# An antibody Fv against ribosomal protein bS6

The target is small ribosomal subunit protein bS6 from Candidatus Shapirobacteria. All structures and binding effects here are computed, not measured.

Target sequence: MKESNYKYEVIVALNPKTESKDKEKTIKLIEDKVTSMAFSINNRENLGNKELAYKIKGLEKGDFWVFTIGGDKPIKSAEFKLFLNRDLQVIRYLILKI

Starting Fv: VH: QVQLQQSGPELVRPGASVKMSCKASGYTFTNYVMHWVKQRPGQALEWIGMIDPEDGDTTLNQKFRGKATLNVDKSSNTAYMQLSSLTSEDSAVYYCARIQSRLAYWGQGTTLTVSS VL: DIQMTQSPASLSASVGETVTITCRASENIFLLLTWYQQKQGKSPQLLVYNIDRLAEGVPSRFSGSGSGTQFSLKINSLQPEDFGGYFCQHRGEDSLTFGGGTKLEVK

Numbering is sequential along each chain. HC and LC mark the antibody's heavy and light chains; residues without either label belong to the target.

The LC loops lie across the target's strands, with LC Phe30 against Ile11, Ala13, Phe64, Arg92, Tyr93 and Leu94. The HC loops meet both chain ends, around Ser4 to Lys7 and at Lys97 and Ile98. Each candidate is built on and compared with the baseline, the best design so far.

## 1. LC L31I

LC Leu31, in CDR-L1, packs against Ile11, Leu47, Lys50 and Phe64. The predicted verdict on isoleucine is inconsequential. It loses Leu47, and LC Glu93 loses Leu94, but the remaining hydrophobic contact apparently suffices.

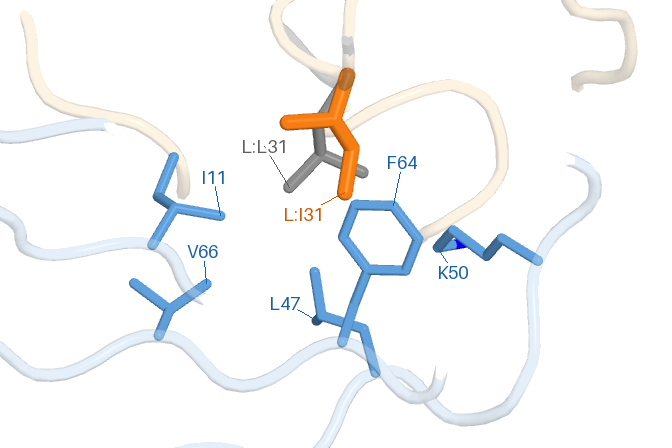
LC L31I near Ile11, Leu47, Lys50 and Phe64, with the old side chain gray, the new one orange and the target blue. Throughout, dashed lines are the polar contacts of just the one model drawn; the text goes by what most predictions agree on, which may be fewer bonds.

## 2. HC T28K/E54Y, LC L31M

HC Thr28 grazes Glu3, HC Glu54 rests on Asn5 and Tyr6, and LC Leu31 covers the Ile11 patch. The modeled effect on binding is neutral. The lysine stays peripheral, the tyrosine adds a hydrogen bond to Asn5, and methionine keeps its hydrophobic partners but loses Lys50.

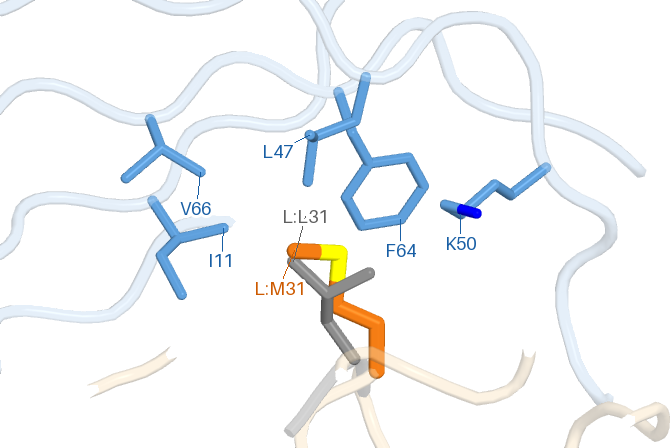
LC L31M near Ile11, Leu47, Lys50 and Phe64.

## 3. HC E54D/S101Y, LC D52E

HC Glu54 contacts Asn5 and Tyr6, HC Ser101 hydrogen-bonds to Glu9, and LC Asp52 pairs with Lys50. This candidate is predicted to bind much like the baseline.

HC Asp54 hydrogen-bonds to both partners, HC Tyr101 keeps the backbone bond to Glu9 while reaching Glu45 and Val66, and LC Glu52 retains the salt bridge. Lost packing at LC Phe30 and LC Leu31 may offset the gains.

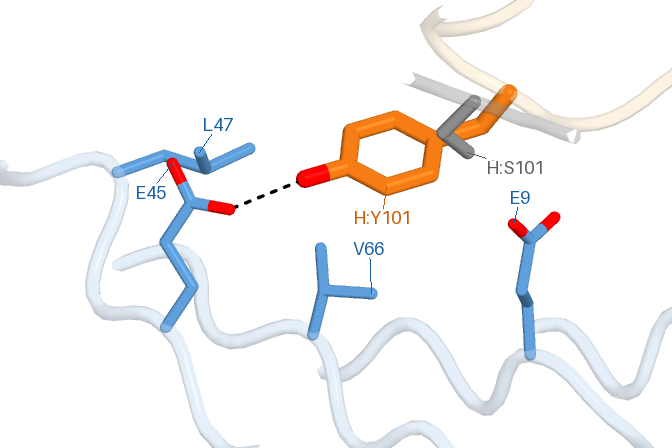
HC S101Y near Glu9, Glu45 and Val66.

## 4. HC Y32G/V33G, LC I29T

In CDR-H1, HC Tyr32 packs against Lys7 and Ile98, and HC Val33 against Lys97 and Ile98; LC Ile29 only brushes Ala53. The computed verdict is a large loss, and no reliable pose emerges. Two glycines plausibly strip the cover from Ile98 and loosen the loop, although no single change can be blamed.

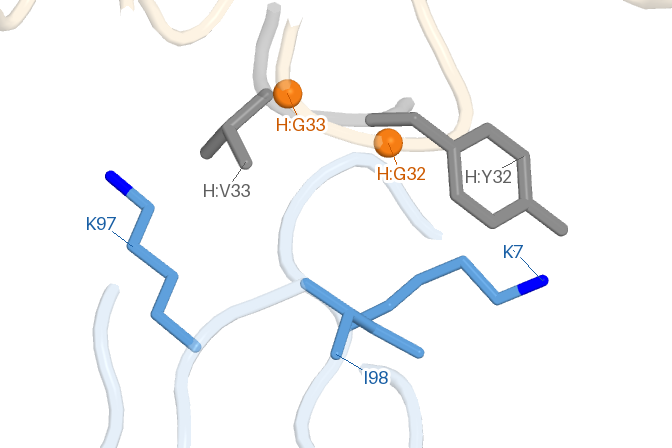
HC Y32G/V33G near Lys7, Lys97 and Ile98.

## 5. HC I99N

HC Ile99, in CDR-H3, just reaches the target's Ile98. The predicted consequence is preserved binding. Asparagine makes no lasting contact, suggesting that the original touch contributes little.

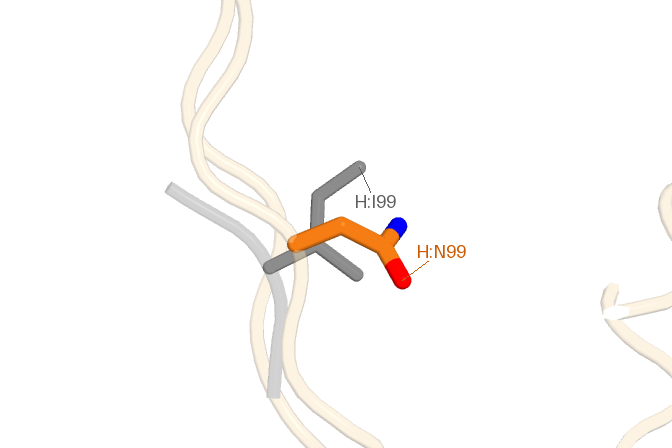
HC I99N, with no target residue close enough to draw.

## 6. HC E54F

HC Glu54 lies against Asn5 and Tyr6. In the model, phenylalanine here matches the baseline. The ring meets the same residues, so the acid's charge appears dispensable.

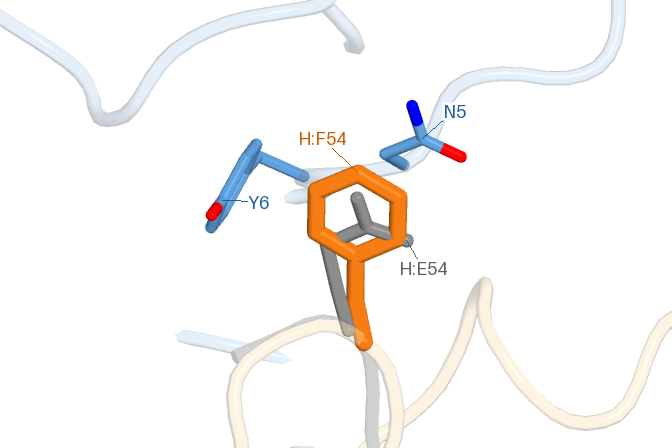
HC E54F near Asn5 and Tyr6.

## 7. LC E93Y

LC Glu93, in CDR-L3, packs against Leu94 and Leu96 and hydrogen-bonds to the Ile95 backbone. The predicted verdict is detrimental. Tyrosine retains only Leu96, and probably cannot replace the carboxylate's hold on the strand backbone.

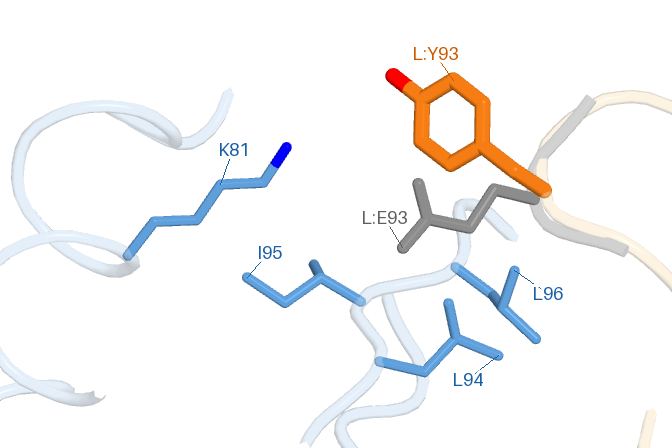
LC E93Y near Leu94, Ile95 and Leu96.

## 8. HC E54G, LC L32V/R91Y

HC Glu54 contacts Asn5 and Tyr6, LC Leu32 contacts Ile11 and Leu96, and LC Arg91 forms a salt bridge with Glu9. The computed effect on binding is neutral. Glycine loses steady contact and valine barely reaches its partners. LC Tyr91 trades the salt bridge for a hydrogen bond to the Lys97 backbone, which may compensate.

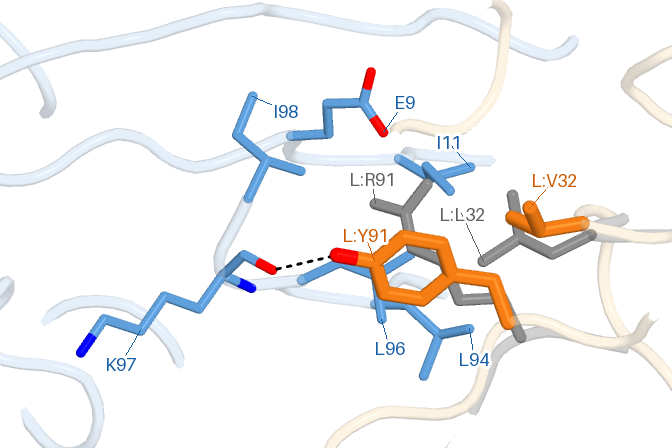
LC L32V/R91Y near Glu9, Ile11, Leu96 and Lys97.

## 9. HC V33W

HC Val33 sits against Lys97 and Ile98. With tryptophan, the Fv is predicted to bind more loosely. The ring keeps Lys97 but loses Ile98, while HC Asp52 and HC Glu54 lose their packing. Its bulk probably pushes neighboring CDR-H2 away from the target.

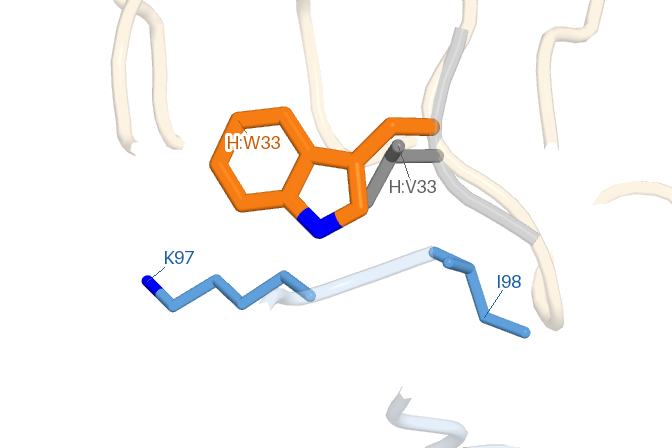
HC V33W near Lys97 and Ile98.

## 10. LC G92Y

LC Gly92 skims Leu96. The modeled verdict is neutral. Tyrosine touches Leu96 just as lightly, so the ring seems to find room but no useful partner.

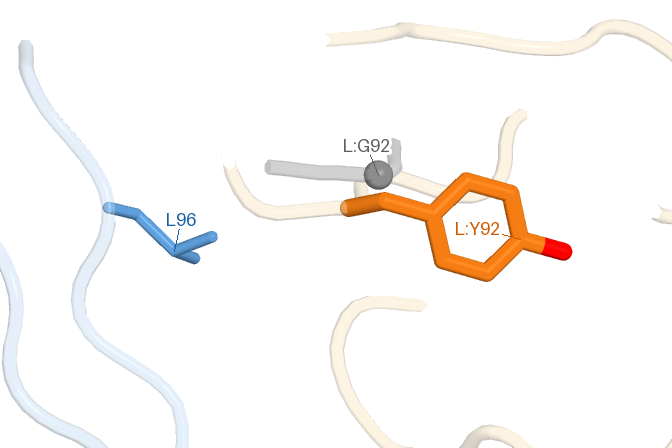
LC G92Y near Leu96.

## 11. LC R91K

LC Arg91 pairs with Glu9. The predicted consequence of lysine is weakened binding. The salt bridge disappears, leaving a faint touch on Lys97. Positive charge alone seems insufficient: the shorter lysine makes neither arginine's bridge nor tyrosine's backbone bond.

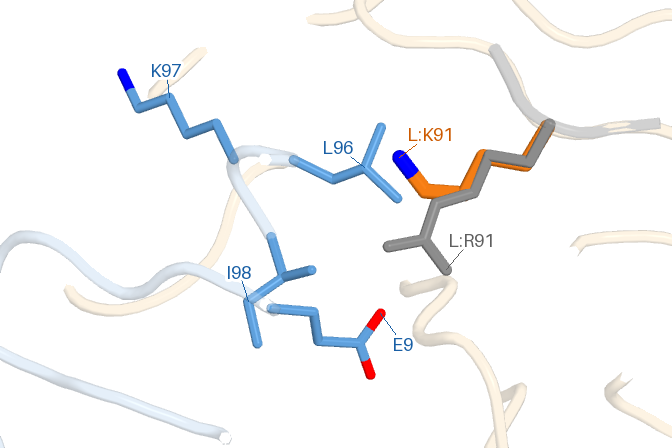
LC R91K near Glu9 and Lys97.

## 12. HC E54Q/D55Y, LC R91I

HC Glu54 rests on Asn5 and Tyr6, HC Asp55 hydrogen-bonds to Tyr6, and LC Arg91 bridges to Glu9. This set is computed to underperform the baseline.

Glutamine barely meets Tyr6, while HC Tyr55 bonds to and packs against it. Isoleucine contacts Leu96, but LC Leu32 and LC Glu93 lose that residue, and HC Asp52 loses its packing on Lys97. The missing polar contact at LC 91 is a plausible cause, though not isolated here.

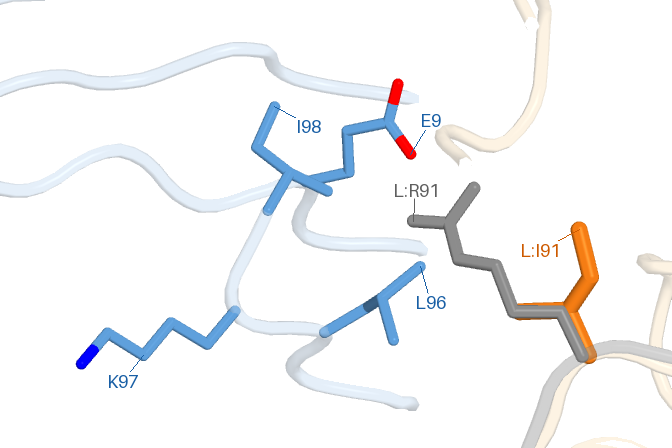
LC R91I near Glu9 and Leu96.

## 13. LC L32F

LC Leu32 packs against Ile11 and Leu96. The predicted verdict is inconsequential. Phenylalanine keeps both contacts, and its extra surface apparently adds nothing.

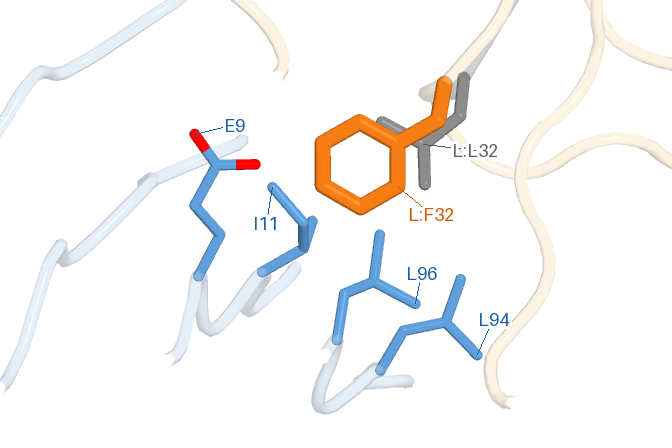
LC L32F near Ile11 and Leu96.

## 14. HC N31S

HC Asn31, in CDR-H1, packs against Ser4 and hydrogen-bonds to its backbone. The modeled effect on binding is favorable, and this becomes the baseline. Serine keeps the bond without the packing, HC Tyr32 gains Glu3, and LC Glu93 loses Leu94. The smaller side chain may let the loop settle closer to the target's N-terminus.

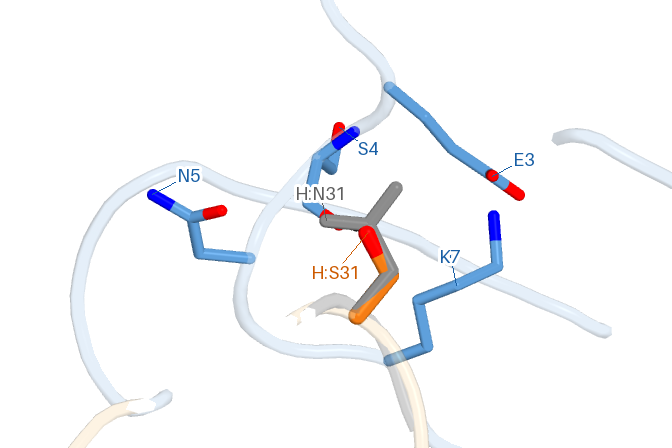
HC N31S near Glu3 and Ser4.

## 15. LC R53S

In the new baseline, LC Arg53 packs against Leu47 and bonds to its backbone, close to the like-charged Lys50. With serine, the Fv is expected to bind about as well. Only a light touch on Leu47 remains, so relief of repulsion may balance the lost contacts.

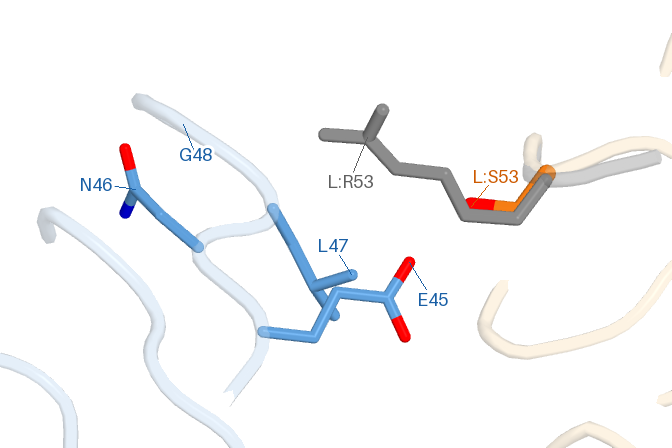
LC R53S near Glu45 and Leu47.

## 16. HC D52N

HC Asp52, in CDR-H2, packs against Lys97 and forms a salt bridge with it. The predicted verdict is a gain, and the change is carried forward.

Asparagine leaves Lys97 and grazes Asn5 and Tyr6. HC Asp57 now supplies the bridge, as it also does in the starting design; HC Glu54 bonds to Asn5 and HC Asp55 packs against Tyr6. LC Tyr49 loses a bond to Glu45. Removing one charge from this acidic loop may help the remaining acids find their partners.

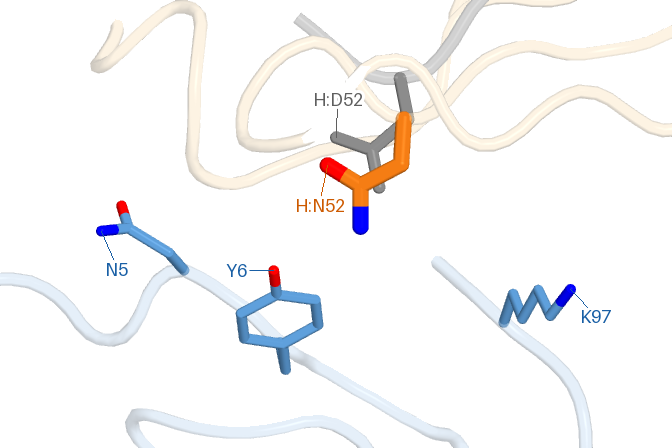
HC D52N near Asn5, Tyr6 and Lys97.

## 17. HC Q100E, LC L32T/R53Q

HC Gln100 packs against Ile98, LC Leu32 against Ile11 and Leu96, and LC Arg53 bonds to the Leu47 backbone near Lys50. The computed consequence is strengthened binding, and all three changes are kept.

Glutamate retains Ile98 but approaches the like-charged Glu9. Threonine and glutamine make only light contacts, and HC Tyr32 loses its packing on Glu3. Less repulsion from Lys50 may help, but LC R53S removes that charge with no predicted gain, so the contacts leave this result unexplained.

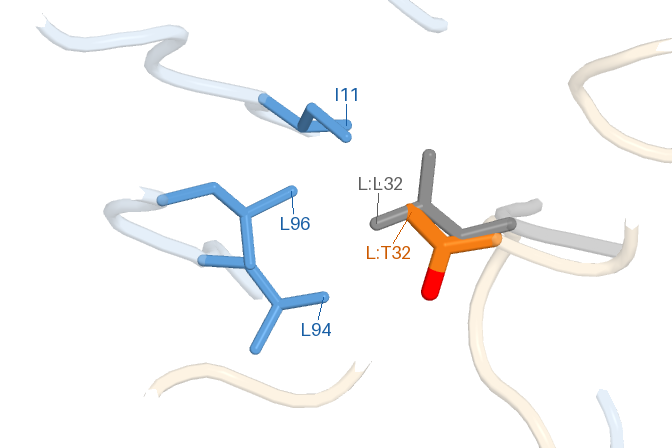
LC L32T near Ile11, Leu94 and Leu96.

## The resulting design

The best design combines HC N31S/D52N/Q100E with LC L32T/R53Q. It is predicted to bind far better than the start, with a confidently modeled interface.

Final Fv: VH: QVQLQQSGPELVRPGASVKMSCKASGYTFTSYVMHWVKQRPGQALEWIGMINPEDGDTTLNQKFRGKATLNVDKSSNTAYMQLSSLTSEDSAVYYCARIESRLAYWGQGTTLTVSS VL: DIQMTQSPASLSASVGETVTITCRASENIFLTLTWYQQKQGKSPQLLVYNIDQLAEGVPSRFSGSGSGTQFSLKINSLQPEDFGGYFCQHRGEDSLTFGGGTKLEVK

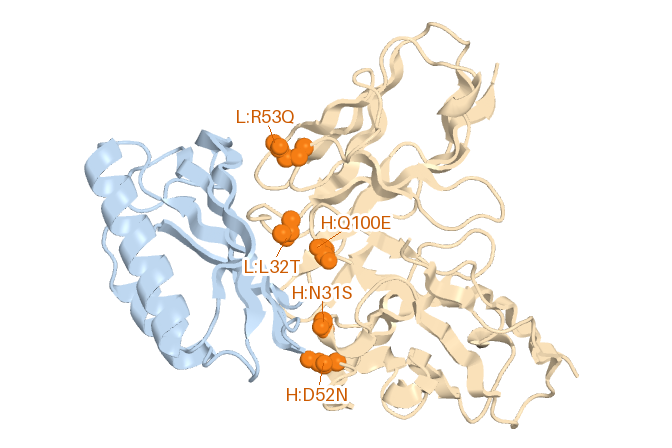
The final complex, with the target pale blue, the Fv pale orange and changed side chains as orange spheres.

## What this target wants

The predictions favor hydrophobic cover over Ile11 and Phe64, supplied by LC Phe30, which is never varied, and an aliphatic residue at LC 31. At Ile98 they favor HC Tyr32 beside a compact HC Val33.

Polar contacts surround these patches. The models favor LC Glu93 against the Ile95 backbone and a long polar residue at LC 91, either arginine reaching Glu9 or possibly tyrosine reaching the Lys97 backbone. They prefer a small serine at HC 31 and a neutral asparagine at HC 52, with HC Asp57 pairing with Lys97. An acid at LC 52 faces Lys50, and HC 101 bonds to Glu9. HC 54 and LC 32 tolerate varied side chains.

The predictions argue against tryptophan at HC 33, tyrosine at LC 93 and lysine at LC 91. They also disfavor paired glycines at HC 32 and 33 and isoleucine at LC 91, although both appear only alongside other changes.